Changing a nanobody against the UPF0201 protein HXX80_00190

The target is the UPF0201 protein HXX80_00190 from a Nitrososphaerales archaeon, or possibly one domain of it: MKVKPLNLPLTILIEAVVNPSEDSDKVKIAIQNLVEPVKPDFSQEDRMLKASTKEEKSLYHIYEQLRAKQTLAVARRILLEHTTGDGTWLIFNKQAAFVGVVNICEDERESPLGPIMLTIKSPYIGKFIDWLAPS

The starting nanobody, numbered sequentially along its chain, is: EVQLLESGGGLVQPGGSLRLSCAASGRLSRITSIAWFRQAPGKERELVSEIFGVDVITYADSVKGRFTISRDNSKNTLYLQMNSLKPEDTAVYYCNAIRYFSRIALDYWGQGTLVTVSS

In silico complex, binder last:
Amino acid sequence: MKVKPLNLPLTILIEAVVNPSEDSDKVKIAIQNLVEPVKPDFSQEDRMLKASTKEEKSLYHIYEQLRAKQTLAVARRILLEHTTGDGTWLIFNKQAAFVGVVNICEDERESPLGPIMLTIKSPYIGKFIDWLAPS
Amino acid sequence: EVQLLESGGGLVQPGGSLRLSCAASGRLSRITSIAWFRQAPGKERELVSEIFGVDVITYADSVKGRFTISRDNSKNTLYLQMNSLKPEDTAVYYCNAIRYFSRIALDYWGQGTLVTVSS
Repeated sequence: MKVKPLNLPLTILIEAVVNPSEDSDKVKIAIQNLVEPVKPDFSQEDRMLKASTKEEKSLYHIYEQLRAKQTLAVARRILLEHTTGDGTWLIFNKQAAFVGVVNICEDERESPLGPIMLTIKSPYIGKFIDWLAPS
Repeated sequence: EVQLLESGGGLVQPGGSLRLSCAASGRLSRITSIAWFRQAPGKERELVSEIFGVDVITYADSVKGRFTISRDNSKNTLYLQMNSLKPEDTAVYYCNAIRYFSRIALDYWGQGTLVTVSS
């Protein structure tokens, strides 16, 4: 499926907890799988792995998976519910992401070692939601 | 929960400088966005500057080039360096922290610190 570009200002933050039992490199792989082909710079503090990017291409895999799995309505509801100011967020199953699967969670407990959190900020957040998860 | 305490406000002449600090009692590394807002008498509260995520910084047009936001995670403190101050910068300045992930306890505000710029 070909992604129609949004071409609006976006900032994307990706975060995940790295539990003591986890390999931080594997958590990085899980995040990278969600945002491929973008390779963000990671930082880690207080067992929280963080990466950010302004590249909309980081959302293209998610864009395609929402359509392929026909989960647009669920994603749209969650994005609207999570909107605060110019931002919104989604969470994803961390273990699914490690094997390249986009699996949106409604609750953090659906990801046994904590989720991957993706936060999007834009002055055009409503247009972003319409682009990612149209009604 | 995060508690925020501002300091560093005061009276300063036009062209002068002040440095505001915001000490946090919670972990700033867990916060999605941390910011300075200000409210002048009779006006609505407005964004002055924000750090989103790790290093994405924005400034209101009225303060660009004069104000610098920064944070020190080891001291759990947010700063606002204010240079070339003007009378229109007179306001109560508030520290704000937002965590988008948790909806109910996401929006934390300090008590504010008064900055007066007067000749």

All structures and outcomes here come from computation, not experiment.

True or false: aspartate in place of the binder's Ser29, proline in place of Phe52 and aspartate in place of Gly53 would together favor binding? False; they are predicted to disfavor it. Neither design has a reliable placement on the target, so contacts cannot say why. The starting nanobody remains the incumbent, the best design so far.

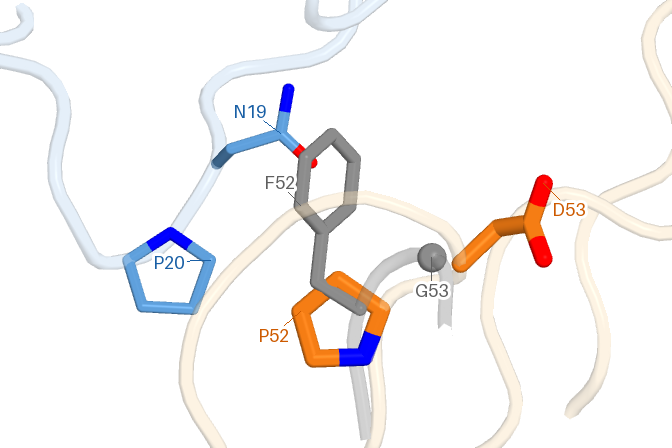
Proline and aspartate at binder positions 52 and 53, with the old binder overlaid on the new pose, and with old side chains gray, new ones orange and target residues Asn19 and Pro20 blue. In every panel, a dashed line is a polar contact in that particular model; the text goes by what most predictions agree on, which may be fewer bonds.

What is the effect of methionine in place of the binder's Ile31 and isoleucine in place of Val54? Favorable: predicted binding improves, and both changes carry forward. A credible pose emerges, with Met31 in CDR1 making a backbone hydrogen bond to the target's Lys50. Ile54 in CDR2 rests against target strand residues Ser43, Lys50 and Ala51. Its extra carbon may improve that fit, but the credit belongs to the pair.

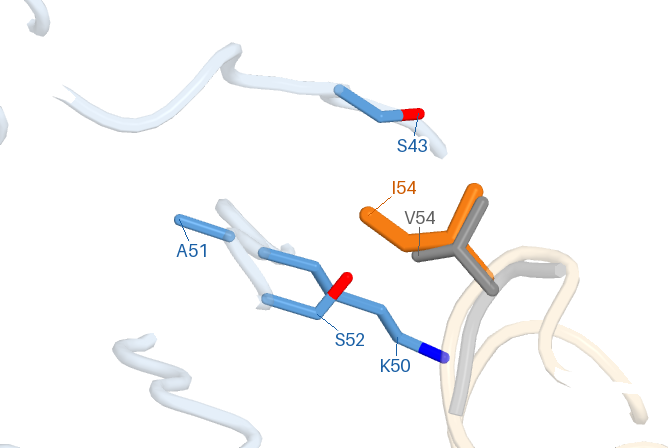
Isoleucine in place of binder Val54, with target Ser43, Lys50, Ala51 and Ser52.

Is binding preserved with serine in place of the binder's Gly53, tryptophan in place of Phe101 and tyrosine in place of Ser102? No, it is predicted to fall sharply. In the incumbent, Gly53 grazes the target's Leu13 and Lys50. In CDR3, Phe101 leans on target Glu108, while Ser102 hydrogen-bonds to it and, through the backbone, to target Trp89. The variant has no dependable pose. Every replacement is larger, so crowding is plausible.

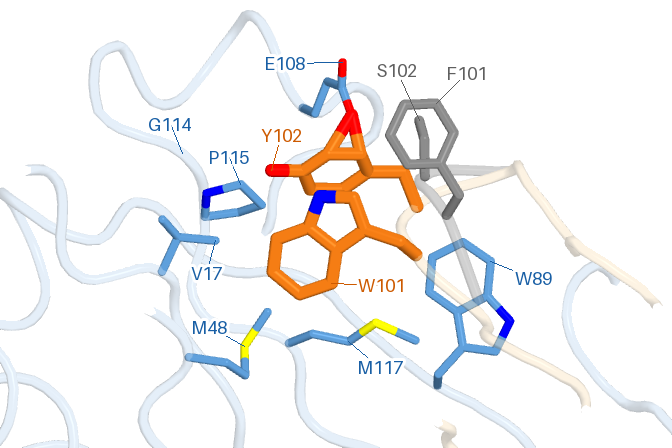
Tryptophan and tyrosine at binder positions 101 and 102, with target residues including Trp89, Glu108 and Met117.

True or false: serine in place of the binder's Thr32 and leucine in place of Tyr100 would improve on the incumbent? False; the prediction is far worse, and the pose becomes uncertain. Thr32 only brushes the target's Leu13, Glu15 and Thr119, whereas Tyr100 lies against target Thr84, Trp89, Met117 and Thr119. Leucine may cover that patch less well than a flat ring, though this trial cannot separate the changes.

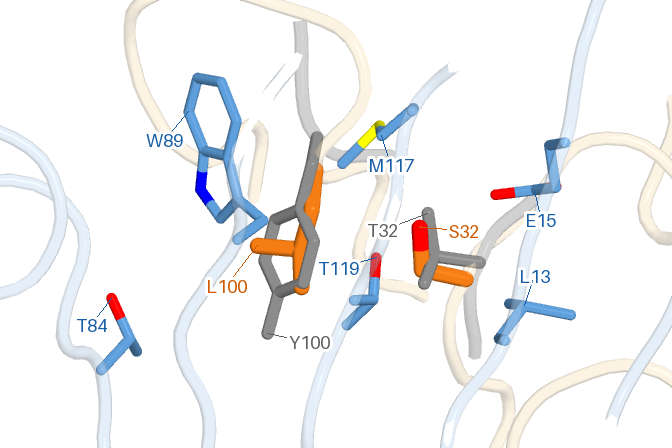
Serine and leucine at binder positions 32 and 100, with target Leu13, Glu15, Thr84, Trp89, Met117 and Thr119.

How would you characterize methionine in place of the binder's Gly53, valine in place of Arg103 and serine in place of Ala105? Unfavorable: modelled binding suffers greatly, with no trustworthy placement. Gly53 and Ala105 make only glancing contacts, the latter with target Trp89, but Arg103 forms a salt bridge with target Asp107. Valine cannot supply that charge, which may be part of the cost.

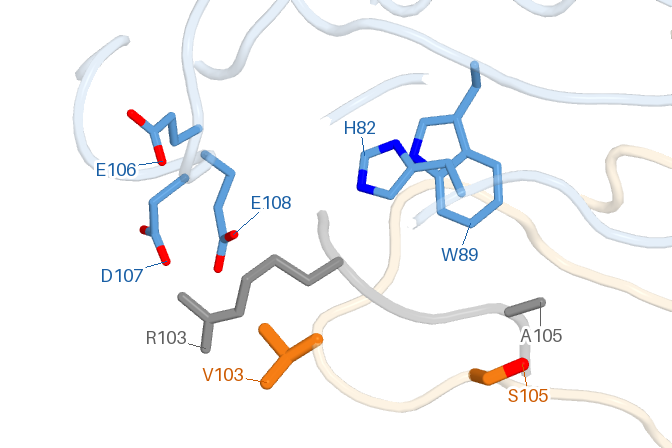
Valine and serine at binder positions 103 and 105, overlaid on the earlier pose, with target residues including Trp89 and Asp107.

Does binding hold up with arginine in place of the binder's Phe101? No, the prediction is lower, and the incumbent stands. Packing against the target's Glu108 gives way to a salt bridge with it. Elsewhere, binder Thr32 settles against target Thr119, while binder Tyr100 loses target Thr84. The charges match, but an exposed salt bridge competes with water and may not repay the packing given up.

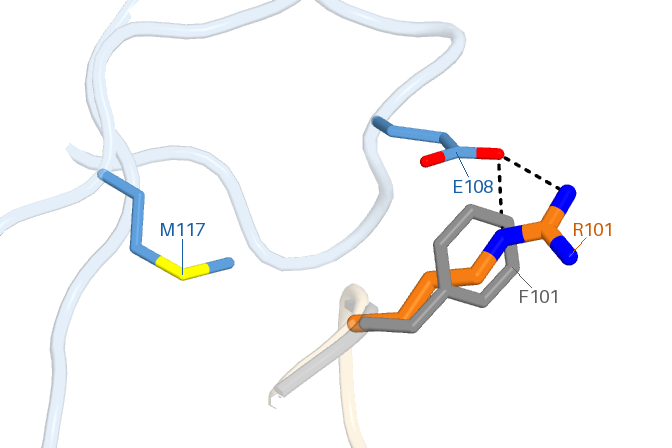
Arginine in place of binder Phe101, with target Glu108 and Met117.

True or false: isoleucine in place of the binder's Gly53, threonine in place of Ile54 and asparagine in place of Val56 would help? False; they are predicted to hurt badly, leaving no convincing pose. In these CDR2 changes, threonine offers less nonpolar surface to the target's Ser43, Lys50 and Ala51, and asparagine replaces a valine that just reaches target Thr11. Every replacement of Gly53 so far has accompanied a setback, though always alongside other changes.

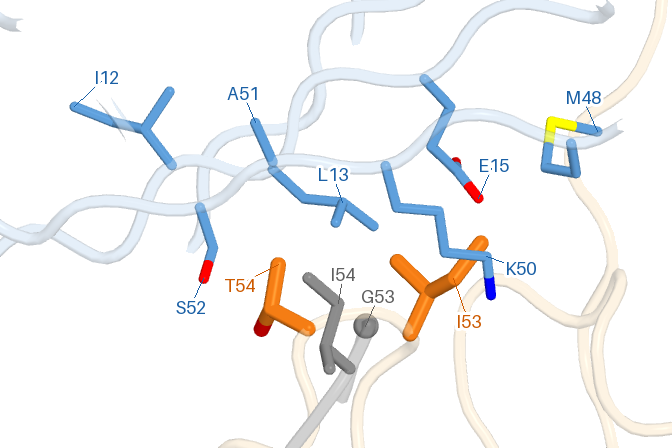
Isoleucine and threonine at binder positions 53 and 54, overlaid on the earlier pose, with target residues including Leu13, Lys50 and Ala51.

What should we expect from asparagine in place of the binder's Ser29, valine in place of Ile54 and tryptophan in place of Tyr100? A large loss of predicted binding. In the incumbent, Ser29 touches the target's Glu45, hydrogen-bonds to Asp46 and makes a backbone bond to Lys50. The variant alters this CDR1 contact along with the packing residues of CDR2 and CDR3. Its pose is too uncertain to apportion blame.

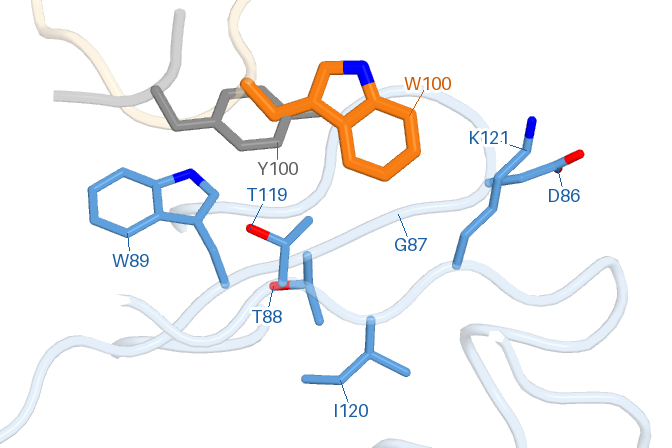
Tryptophan in place of binder Tyr100, with target residues including Gly87, Trp89, Thr119 and Lys121.

Is binding preserved with phenylalanine in place of the binder's Ser29? Preserved and greatly improved in the prediction, making this the incumbent. The hydrogen bond to the target's Asp46 goes, but the backbone bond to Lys50 stays, and the ring spreads across target Ser43, Gln44, Glu45, Met48 and Lys50. Even charged residues have nonpolar stems, and covering these together with the methionine probably outweighs the lost bond.

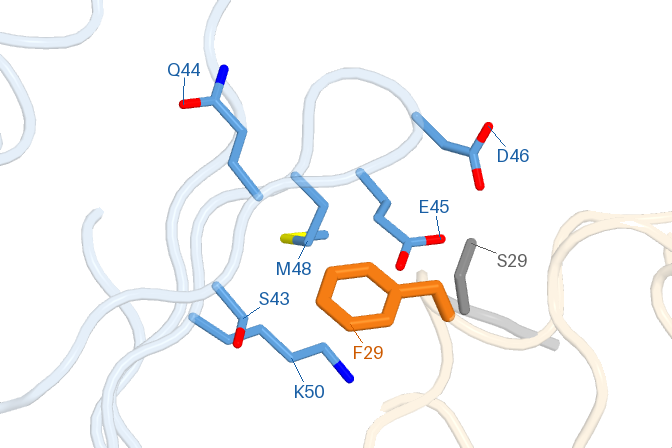
Phenylalanine in place of binder Ser29, with target Ser43, Gln44, Glu45, Asp46, Met48 and Lys50.

True or false: tryptophan in place of the binder's Arg99 would favor binding? False; it is predicted to disfavor it strongly. In CDR3, arginine skims the target's Val17, and tryptophan merely skims Met117. Meanwhile binder Phe29 loses target Gln44, and binder Ser102 loses its hydrogen bonds to target Trp89 and the Glu108 backbone. The bulky ring seems to disturb other contacts while gaining little itself.

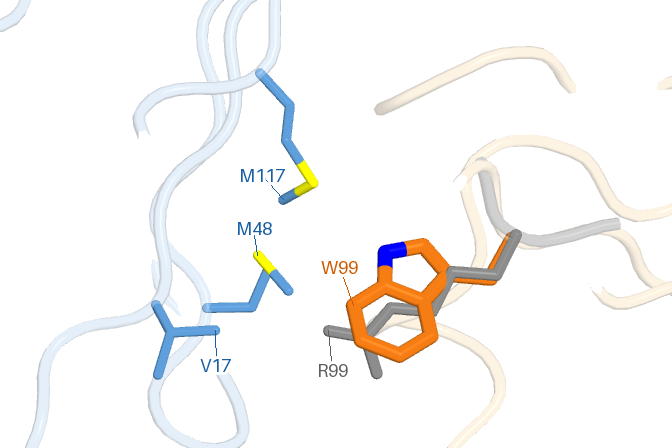
Tryptophan in place of binder Arg99, with target Val17, Met48 and Met117.

What is the effect of arginine in place of the binder's Met31 and tyrosine in place of Arg99? Very unfavorable: computed binding drops and the placement becomes unreliable. Met31 bonds to the target's Lys50 through its backbone, which arginine could also do, and Arg99 hardly meets the target. These contacts do not explain the result.

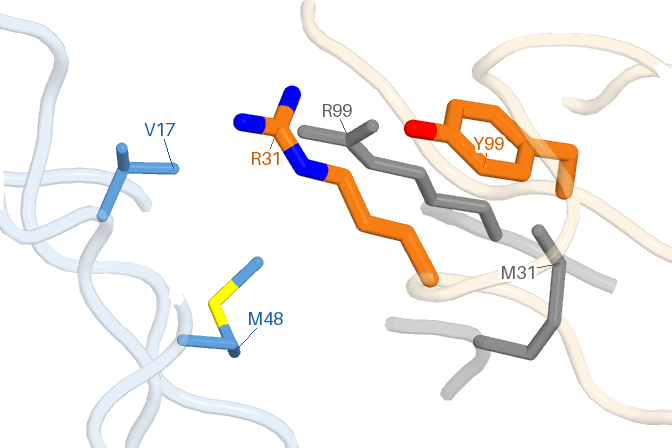
Arginine and tyrosine at binder positions 31 and 99, with target Val17 and Met48.

Does binding survive tryptophan in place of the binder's Phe29 and isoleucine in place of both Phe52 and Phe101? No, it is predicted to be much reduced, with no secure pose. Phe52 in CDR2 covers the target's Thr11, Leu13, Thr119 and Lys121, while Phe29 lies by target Met48 and Phe101 by target Glu108. All the replacements are hydrophobic, suggesting that shape matters at one or more of these sites.

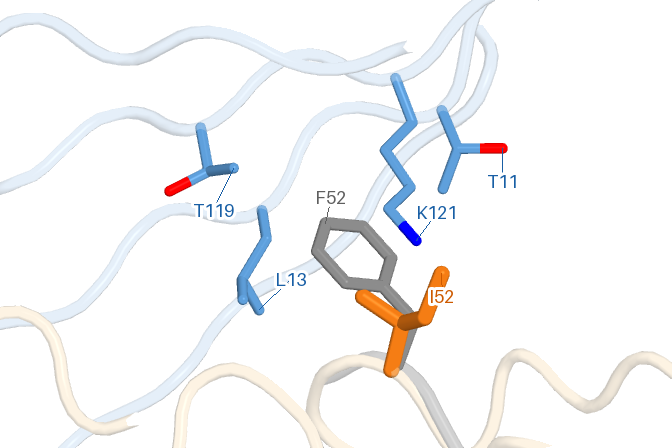
Isoleucine in place of binder Phe52, overlaid on the earlier pose, with target Thr11, Leu13, Thr119 and Lys121.

True or false: tryptophan in place of the binder's Tyr100, this time alone, would beat the incumbent? False; predicted binding is far weaker. Tyrosine now sits on the target's Trp89, Met117 and Thr119. Tryptophan gives up Met117 and adds Thr84, Gly87 and Lys121, but binder Ser102 loses its hydrogen bonds to target Trp89 and Glu108. The larger ring apparently spreads at the expense of the loop's anchoring.

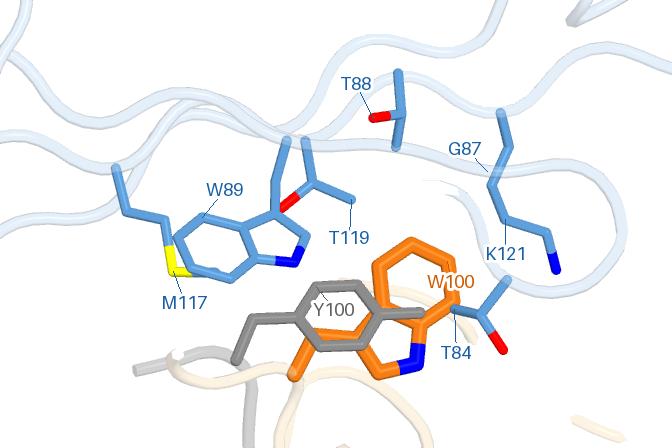
Tryptophan in place of binder Tyr100, with target residues including Thr84, Trp89, Met117 and Lys121.

How would you judge glycine in place of the binder's Ser102? Unfavorable: modelled binding suffers heavily. The backbone bond to the target's Trp89 remains, but packing against target Glu108 and hydrogen bonds to its side chain and backbone disappear. Serine's small hydroxyl-bearing side chain probably fastens CDR3 here, and glycine may also loosen the loop.

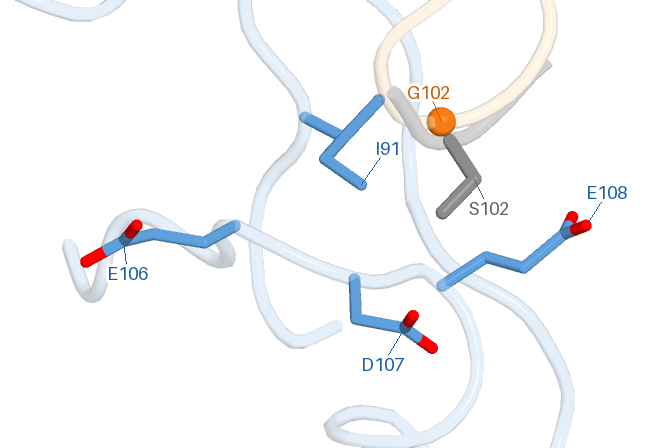
Glycine in place of binder Ser102, with target Ile91, Glu106, Asp107 and Glu108.

Is binding preserved with aspartate in place of both the binder's Arg30 and Val56, and arginine in place of Phe101? Preserved and improved, by prediction, so all three carry forward. Asp30 keeps arginine's contact with the target's Met48 but loses its bond to the Asp46 backbone. Asp56 still packs against target Thr11, adding a hydrogen bond to it and a salt bridge with target Lys54. Arg101 again pairs with target Glu108. Binder Arg27 trades a salt bridge with target Asp46 for a bond to the Glu45 backbone, and binder Ser102 loses its bond to the Glu108 side chain. Asp56 is a plausible source of the gain, since Arg101 alone set back an earlier incumbent, but no trial isolates it.

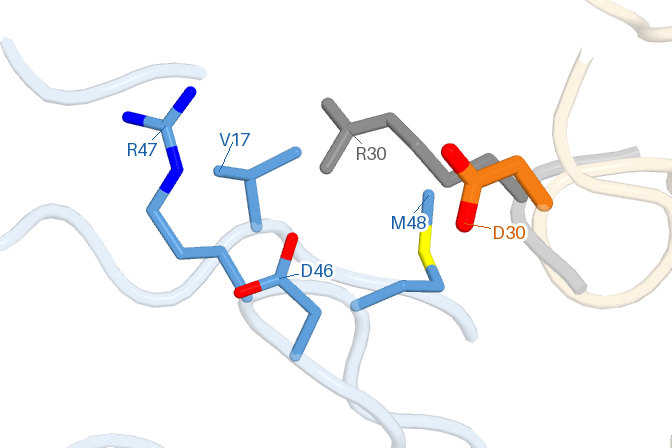
Aspartate in place of binder Arg30, with target Val17, Asp46, Arg47 and Met48.

This is the best design overall, with a confidently modelled interface and far better predicted binding than the start. It carries Phe29, Asp30, Met31, Ile54, Asp56 and Arg101: EVQLLESGGGLVQPGGSLRLSCAASGRLFDMTSIAWFRQAPGKERELVSEIFGIDDITYADSVKGRFTISRDNSKNTLYLQMNSLKPEDTAVYYCNAIRYRSRIALDYWGQGTLVTVSS

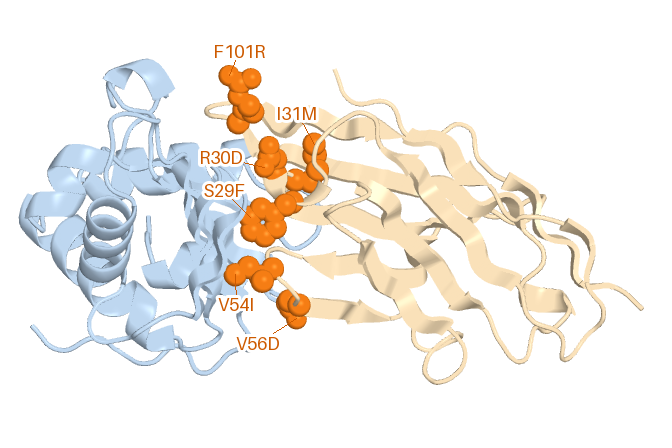
The final complex, with the target pale blue, the binder pale orange and side chains that differ from the start as orange spheres.

What, then, does this target want? The predictions favor well-fitted rings on its strands: binder Phe29 by target Met48 and Lys50, binder Tyr100 on target Trp89 and Met117, and binder Ser102's small polar side chain close by at target Glu108. Single changes support those three positions. With less direct evidence, they favor hydrophobic packing from binder Phe52 over target Leu13 and from binder Ile54 by target Ala51, and backbone bonds from binder positions 29 and 31 to target Lys50.

Around this packing, the best model matches charges: binder Arg27, Arg101 and Arg103 meet target Glu45, Glu108 and Asp107, while binder Glu50 and Asp56 meet target Lys121 and Lys54. A new salt bridge alone, however, does not ensure a predicted gain. The predictions argue against tryptophan at binder position 99 or 100, against removing the side chain at 102 and, more tentatively, against replacing Gly53.